Substitutions in a nanobody against an RXLR effector WY-domain protein

The target was a protein from the oomycete family Peronosporaceae, annotated as containing an RXLR phytopathogen effector WY domain. The site was a largely helical surface where a cluster of aspartates bordered a hydrophobic patch.

Target sequence, possibly a single domain of the protein: MAKPMKFANEGVPKNWQGKDWQTFKWAMMNVFKENDLKDIAVGDMTEAMLASASNEAKEKFKKCRIKIMRMIGTSVPPEVLQQIRDKETGSEMWAELCSLYEGKQSEAIKAYTTRRLETEL

Starting nanobody (VHH) sequence: QLQLVESGGGLVQAGGSLRLSCTASGSFYLAGWFRQGPGKEREFVAIISVNGNRTYYADSVKGRFTISRDNAKNTLYLQMNSLKSEDTAVYYCAAGEGSRGGEWVWGKGTRVTVSS

The two are predicted to dock like this:
């Protein structure tokens, strides 16, 4: 029996085995919300928006991006981490992770749809 | 569709204060104030996180302006103190609806004029 997913002090999932992406995504999104980091994690707030910001504001933003990176890095299995760890920011890591698991589902849907159209022709 | 309505703009003497409000038709998360001065491009003024715990300011307004929010009233505020003539602009509020994708909704703006 696979071990259930566990949570750290900040509610970050632990021991995720790379299965049931929707449950993991839901858990991580709640962690981001609880830590007031969702806007940065999903890319709604960007470094470009802060171009005219004070140095203090830019440093606060940078620290948040690092925190997101650590949250993701401690929540995924090593083989998943290898695929995303070369990104420079937590929001890029999160986007890549979403692409890996949602892209696979999207490709399967596209392949099914294409085969139906070819059969009906 | 989220709708945003700004209020509180007007004519004020340099050194004075104004408080802008932005009332939303529903809940929102990431939100901010932007402005466009005469002959200038629209610029960032202040941004606030959904919980209010993180605020970011343009260097030109830091220490003089304070962004805040009241999520129970779906309202965003900008307290503007020690106003200068260069603060003259149309001020816009902008906010996300809490969906992924980065689409922002904008208000129509409220004019602030700072006389010397």
């Amino acid at each position: 029996m696979a071990k259930p997913m566990k949570f750290a002090n900040e509610g970050v999932p632990k021991n995720w085995q790379g299965k049931d992406w929707q449950t993991f995504k839901w858990a991580m999104m709640n962690v981001f919300k609880e830590n007031d980091l969702k806007d940065i994690a999903v890319g709604d707030m960007t470094e470009a928006m802060l171009a005219s910001a004070s140095n203090e504001a830019k440093e606060k933003f940078k620290k948040c991006r690092i925190k997101i990176m650590r949250m993701i890095g401690t929540s995924v299995p090593p083989e998943v981490l290898q695929q995303i760890r070369d990104k420079e920011t937590g929001s890029e890591m999160w986007a890549e992770l979403c692409s890996l698991y949602e892209g696979k589902q999207s490709e399967a849907i596209k392949a099914y749809t294409t085969r139906r159209l070819e059969t009906e022709l | 569709q989220l709708q945003l309505v700004e209020s509180g703009g007007g004519l004020v003497q340099a050194g004075g204060s104004l408080r802008l409000s932005c009332t939303a038709s529903g809940s929102f998360y990431l939100a901010g104030w932007f402005r466009q001065g005469p002959g200038k491009e629209r610029e960032f003024v202040a941004i606030i996180s959904v919980n209010g715990n993180r605020t970011y300011y343009a260097d030109s307004v830091k220490g003089r302006f304070t962004i805040s929010r009241d999520n129970a009233k779906n309202t965003l505020y900008l307290q503007m103190n020690s106003l200068k003539s260069e603060d003259t602009a149309v001020y816009y509020c902008a906010a996300g609806e809490g969906s992924r994708g980065g689409e922002w909704v904008w208000g129509k703006g409220t004019r602030v004029t700072v006389s010397s």

All structures and outcomes were computed, with no measured affinities to support them. Residues were numbered sequentially along each chain, not by an antibody scheme.

In the starting model, binder Ser49, Asn51 and Arg54 gathered around target Asp36, while binder Tyr29 and Leu30 lay against target Asp39 and Asp44. Binder Phe44, Ile47, Tyr56 and Trp104 covered the hydrophobic patch, which included target Met45, Met49 and Leu50. Each trial made one substitution in the best design so far and was compared with that design.

In trial 1, binder Arg54 to Ser was predicted to destabilize the complex greatly. The arginine, in the CDR2 region, had formed salt bridges with target Asp36 and Asp39, hydrogen-bonded to the Asp36 backbone and rested against Ile40. The variant could not be placed reliably on the target, probably because serine lacked the reach and positive charge suited to this acidic cluster. Arg54 was retained.

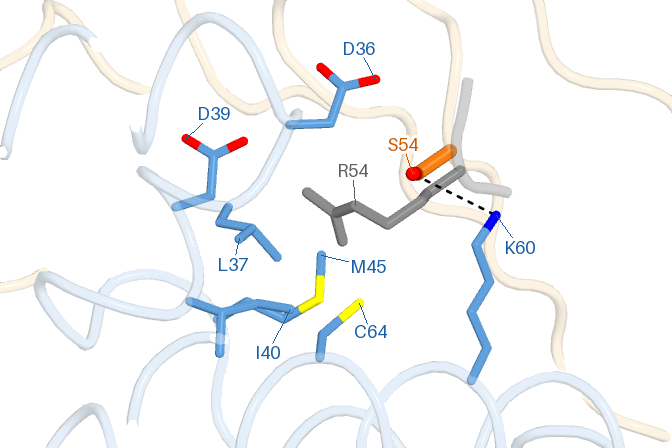
Binder Arg54 to Ser, with the old side chain in gray, the new one in orange and target residues, including Asp36, Asp39 and Ile40, in blue. Only one of the repeated predictions is pictured each time, with dashes for its possible hydrogen bonds; the text goes by what most predictions agree on, which may be fewer bonds.

Trial 2 changed binder Glu97 to Gln in CDR3, a substitution predicted to stabilize the complex. Glutamate had made no consistent target contact, and glutamine only grazed target Asp44. However, Asp44 gained hydrogen bonds from binder Trp104 and the backbone of binder Gly98. Removing a negative charge may have let the loop settle closer to this aspartate. Gln97 was carried forward.

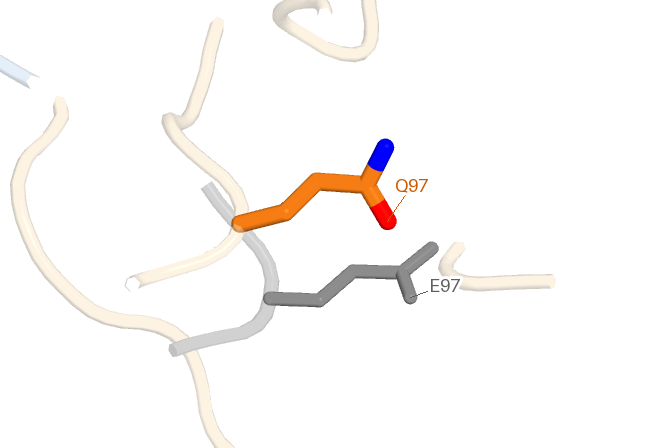
Binder Glu97 to Gln, with the old binder superimposed on the new pose and no target residue near enough to draw.

Binder Tyr56 to Val, in trial 3, was predicted to destabilize the complex severely. The tyrosine had nestled among target Met45, Leu50, Ala57, Lys60 and Phe61, and no dependable binding arrangement emerged without it. Valine, though hydrophobic, was presumably too small to fill the space occupied by the ring, and it was not kept.

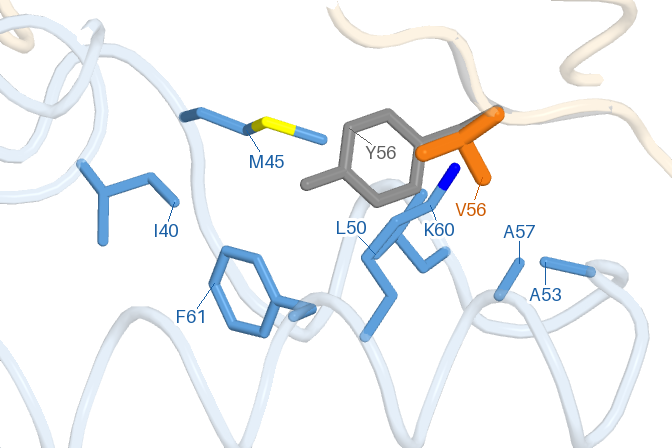
Binder Tyr56 to Val, overlaid on the earlier pose, among target Met45, Leu50, Ala57, Lys60 and Phe61.

For binder Arg54 to Gly in trial 4, the prediction was a large destabilization. Glycine removed the side chain that had paired with target Asp36 and Asp39, and the nanobody's position became uncertain. Added backbone flexibility may have contributed, but the similar result with serine pointed to the loss of the arginine's contacts.

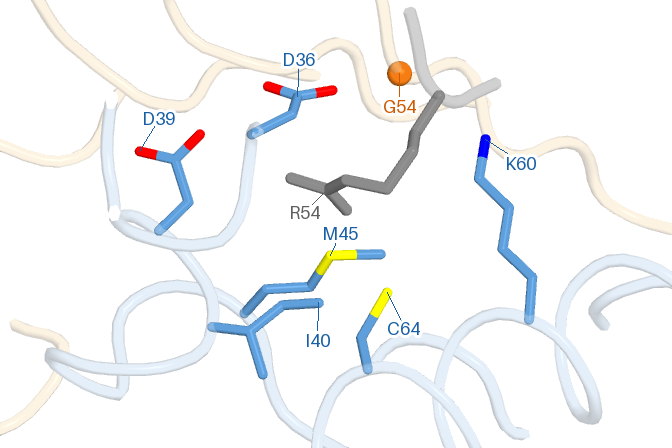
Binder Arg54 to Gly beside target Asp36, Asp39 and Ile40.

Trial 5, binder Arg54 to Asn, was predicted to destabilize the complex. Asparagine lay against target Asp36 and hydrogen-bonded to it, and binder Val50 picked up contact with target Asp39. The salt bridges were gone, however, as was a hydrogen bond from binder Trp104 to target Asp44. The amide's hold on Asp36 may explain why the penalty was milder than with serine or glycine, but it did not appear to replace the charge. Arginine stayed.

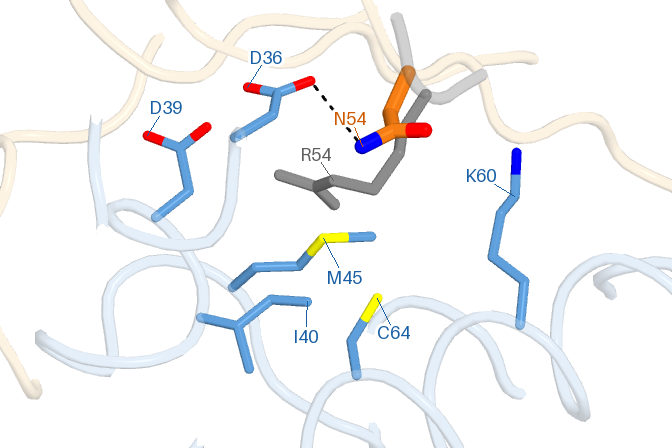
Binder Arg54 to Asn near target Asp36, Asp39 and Ile40.

In trial 6, binder Tyr56 to Lys was predicted to destabilize the complex strongly. The ring's contacts around target Met45, Leu50 and Phe61 gave way to an ill-defined pose. Lysine was longer than valine, but it would have brought a charge into a mostly nonpolar hollow next to target Lys60. Together, the two variants suggested that this position needed a broad, uncharged surface.

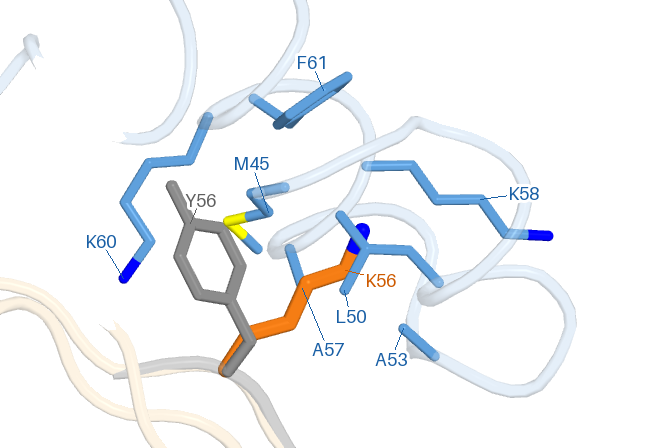
Binder Tyr56 to Lys, overlaid on the earlier pose, with target Met45, Leu50, Lys60 and Phe61.

Changing binder Arg100 to Ser in trial 7 greatly destabilized the predicted complex. In the best design so far, this CDR3 arginine only brushed target Val42 and Ala95, and serine still brushed Val42, so the direct contacts explained little. Hydrogen bonds from binder Gly98 and Trp104 to target Asp44 also disappeared, suggesting an effect on how the whole loop sat. Arg100 was retained.

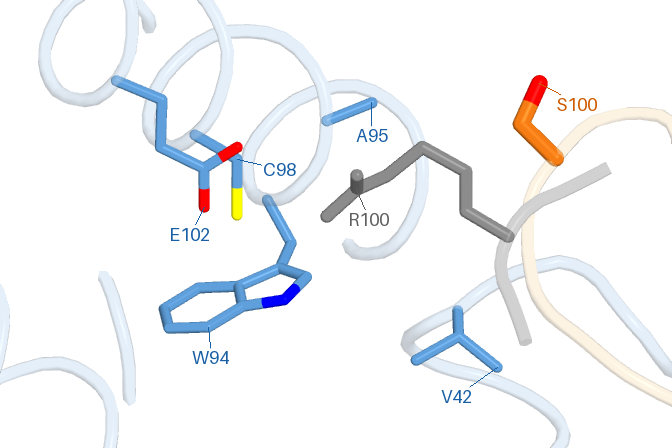
Binder Arg100 to Ser near target Val42, Ala95, Cys98 and Glu102.

Trial 8 tested binder Trp104 to Lys, which was predicted to destabilize the complex sharply. The tryptophan, toward the end of CDR3, had hydrogen-bonded to target Asp44, including its backbone, and leaned on target Met49. The variant had no well-defined placement and was dropped. Lysine could in principle have paired with the aspartate, but it probably could not replace a rigid ring offering both a hydrogen-bond donor and a nonpolar face.

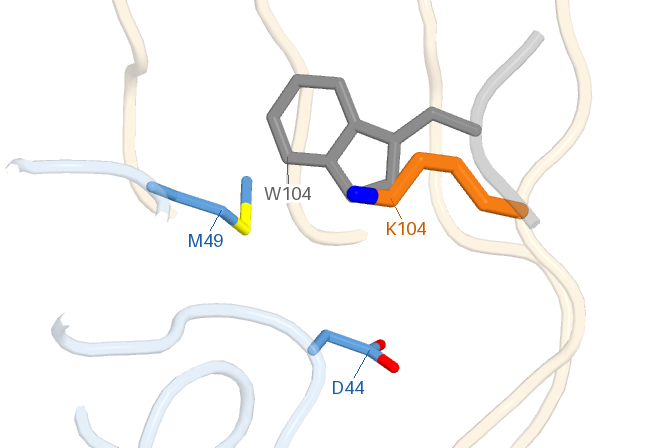
Binder Trp104 to Lys next to target Asp44 and Met49.

Binder Thr55 to Val, in trial 9, was predicted to stabilize the complex. Both residues hydrogen-bonded to target Lys60 through the backbone, so the local contact did not explain the gain. Farther away, the backbone of binder Gln97 acquired a hydrogen bond to target Asp44. Valine's preference for extended strands may have steadied the segment carrying binder Arg54 and Tyr56. Val55 joined Gln97 in the best design so far.

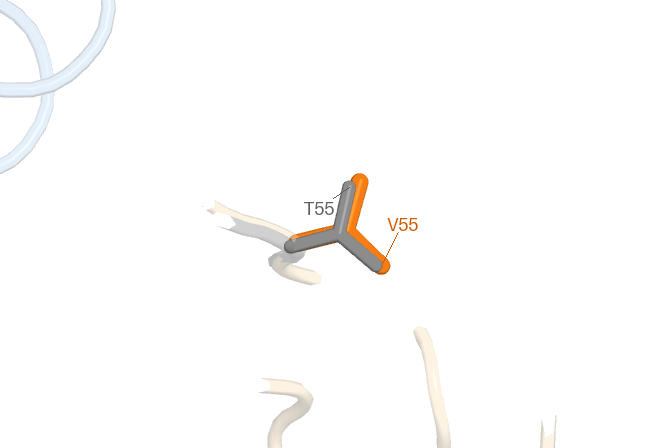
Binder Thr55 to Val, with no target residue close enough to be shown.

In trial 10, binder Tyr29 to Glu in CDR1 stabilized the modelled complex. Although the tyrosine had touched target Asp39 and Asp44 in the starting design, it had no persistent target contact by this stage. Glutamate formed a salt bridge with target Lys38, apparently putting an idle position to use against a positive charge amid the aspartates. Glu29 was carried forward.

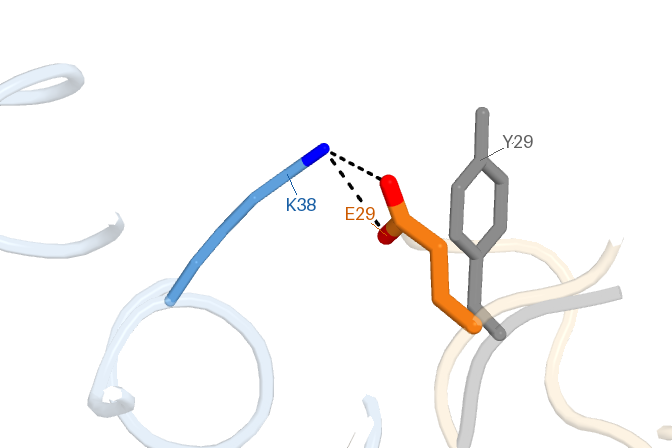
Binder Tyr29 to Glu with target Lys38.

Trial 11 changed binder Arg100 to Leu and was predicted to destabilize the complex by a wide margin. By now the arginine had a backbone-to-backbone hydrogen bond with target Val42, hydrogen bonds to the side chain and backbone of Ser91, and contact with Ala95. Leucine lay against target Val42, Ala95 and Cys98 but made none of those bonds. Binder Glu29 gained packing against target Lys38, while binder Trp104 lost a hydrogen bond to target Asp44. Nonpolar contact seemed a poor exchange for the polar network.

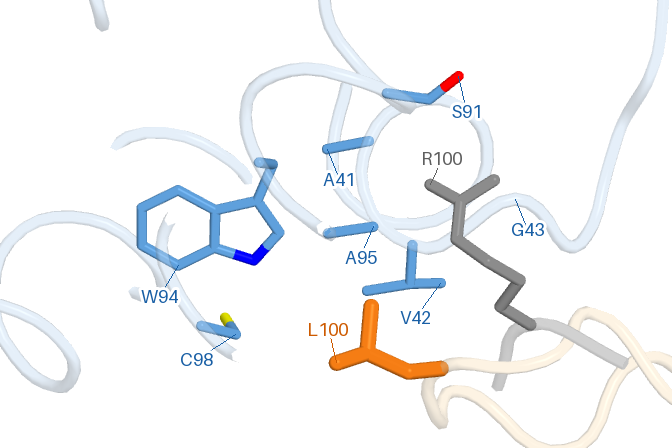
Binder Arg100 to Leu among target Val42, Ser91, Ala95 and Cys98.

With binder Arg100 to Phe in trial 12, a large destabilization was predicted. The ring made extensive contact with target Val42, Trp94, Ala95, Ala108, Ile109 and Tyr112, yet the hydrogen bonds to Val42 and Ser91 were absent. As with serine and leucine, binder Trp104 lost a bond to target Asp44. This shared loss suggested that arginine helped hold CDR3 in register, a role that extra packing did not fill. Arg100 again stayed.

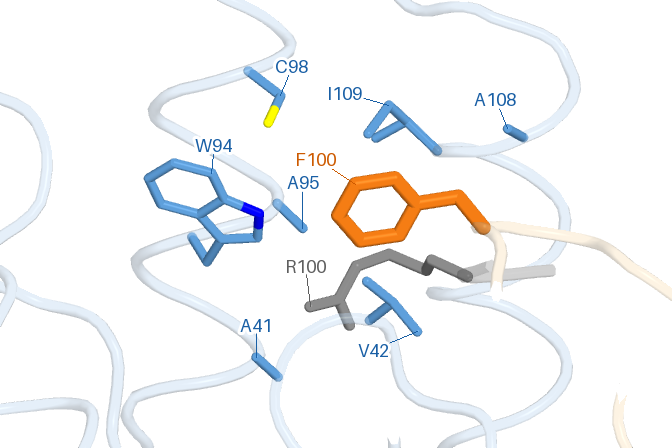
Binder Arg100 to Phe, with the old binder superimposed on the new pose, near target Val42, Trp94, Ala95, Ala108 and Ile109.

Binder Ser99 to Thr, in trial 13, left the predicted stability about the same. Both residues only skimmed target Val42, Gly43 and Asp44, so the added methyl group appeared to find neither a useful contact nor a clash. The best design so far kept serine.

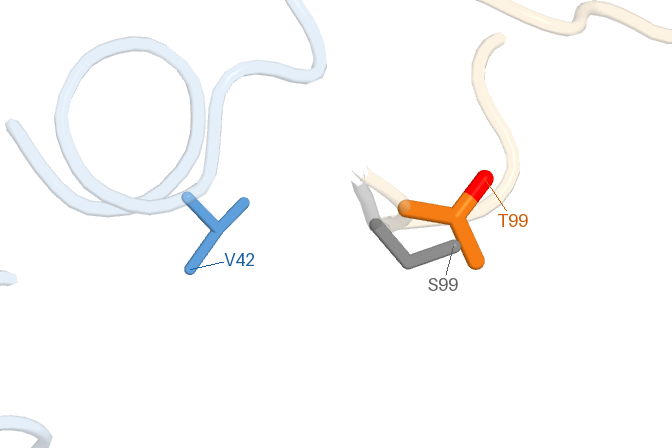
Binder Ser99 to Thr beside target Val42.

In trial 14, binder Ser49 to Phe was predicted to destabilize the complex severely. The serine, at the start of CDR2, had hydrogen-bonded to target Asp36, whereas the variant could not be positioned with confidence. Phenylalanine removed the hydroxyl and probably crowded the aspartate that binder Asn51 and Arg54 also engaged. It was not kept.

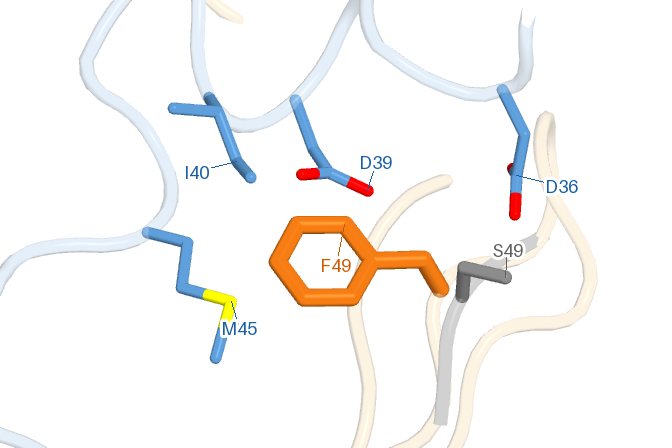
Binder Ser49 to Phe, overlaid on the earlier pose, with target Asp36, Asp39, Ile40 and Met45.

Trial 15, binder Gly96 to Lys, was predicted to destabilize the complex. Glycine had made only glancing contact with target Asp44, while lysine pressed against it and formed a salt bridge. However, the backbones of binder Gln97 and Gly98 lost their bonds to Asp44, and binder Arg100 lost its backbone bond with target Val42. Binder Glu29 also ended up near the like charge of Asp44. The new salt bridge seemed to cost the loop its close fit, and Gly96 was retained.

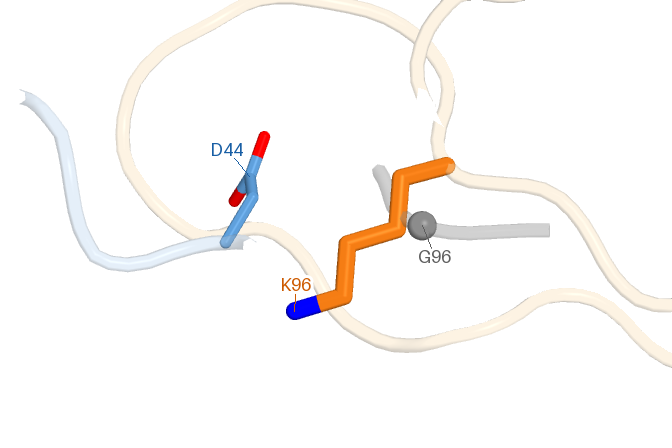
Binder Gly96 to Lys with target Asp44.

Binder Gly98 to Asn, in trial 16, was predicted neither to stabilize nor to destabilize the complex appreciably. The backbone hydrogen bond to target Asp44 persisted, consistent with a contact that did not require glycine. Binder Gly101 gained a backbone bond with target Gly43, but this brought no clear benefit and the substitution was not carried forward.

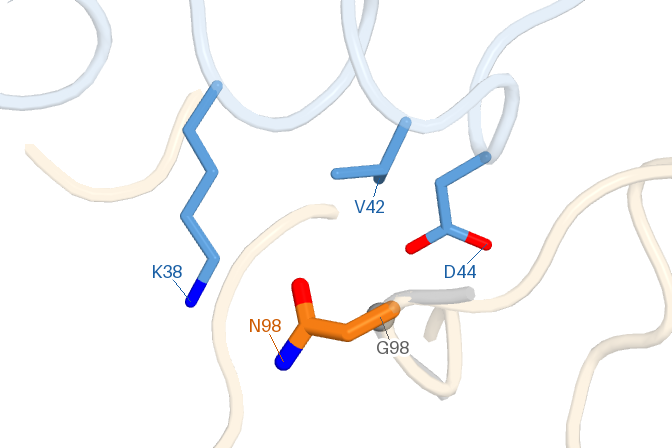
Binder Gly98 to Asn near target Lys38, Val42 and Asp44.

Changing binder Gln97 to Tyr in trial 17 destabilized the modelled complex. The backbone hydrogen bond to target Asp44 was reduced to a marginal contact, and binder Arg100 lost its bonds to target Val42 and Ser91. Removing the original glutamate's charge was therefore probably not the only requirement here, as the bulky neutral ring seemed to displace the loop. Glutamine remained.

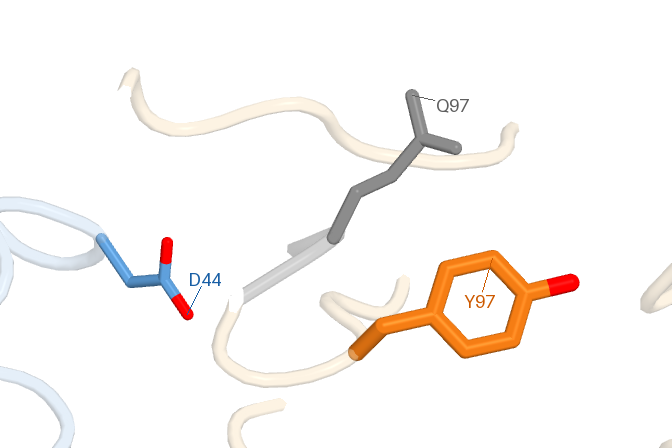
Binder Gln97 to Tyr beside target Asp44.

In trial 18, binder Ser49 to Leu was predicted to destabilize the complex greatly. Leucine could not reproduce the serine's hydrogen bond to target Asp36, and no reliable pose was obtained. Like phenylalanine, it both added bulk and removed the hydroxyl, so the two effects could not be separated. Ser49 was retained.

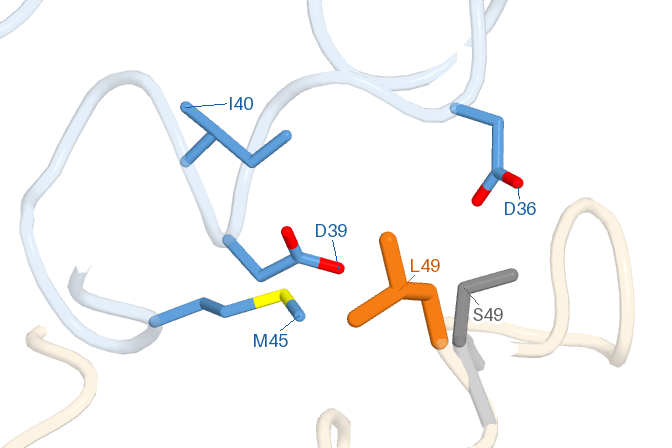
Binder Ser49 to Leu, overlaid on the earlier pose, with target Asp36, Asp39, Ile40 and Met45.

The best design overall combined Glu97 to Gln, Thr55 to Val and Tyr29 to Glu. Its interface was modelled with confidence, and its complex was predicted to be far more stable than that of the starting design.

Final nanobody sequence: QLQLVESGGGLVQAGGSLRLSCTASGSFELAGWFRQGPGKEREFVAIISVNGNRVYYADSVKGRFTISRDNAKNTLYLQMNSLKSEDTAVYYCAAGQGSRGGEWVWGKGTRVTVSS

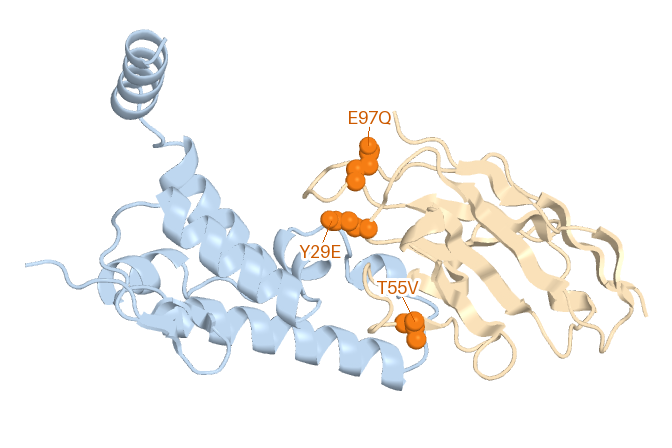
The whole final complex, with the target in pale blue, the binder in pale orange and the side chains that differ from the start as orange spheres.

Taken together, the predictions favored a binder that matched both the acidic cluster and the hydrophobic patch. At target Asp36 and Asp39, they favored a long, positive arginine at binder position 54 and a small hydrogen-bonding serine at 49. On the patch, they favored large aromatic side chains, with binder Tyr56 against target Met45, Leu50 and Phe61, and binder Trp104 spanning target Met49 and Asp44. Binder Leu30, Phe44 and Ile47 also covered this surface but were not varied. Glutamate at binder position 29 complemented target Lys38, and valine was preferred to threonine at 55.

In CDR3, the predictions favored Gly96, a neutral glutamine at 97 and Arg100, a combination that kept backbone hydrogen bonds to target Asp44 and Val42 and reached target Ser91. Positions 98 and 99 tolerated the modest changes tried. The predictions disfavored removing either arginine, replacing the aromatic anchors with small or charged residues, placing bulky nonpolar groups at 49, and gaining a local contact at the expense of the hydrogen bonds along CDR3.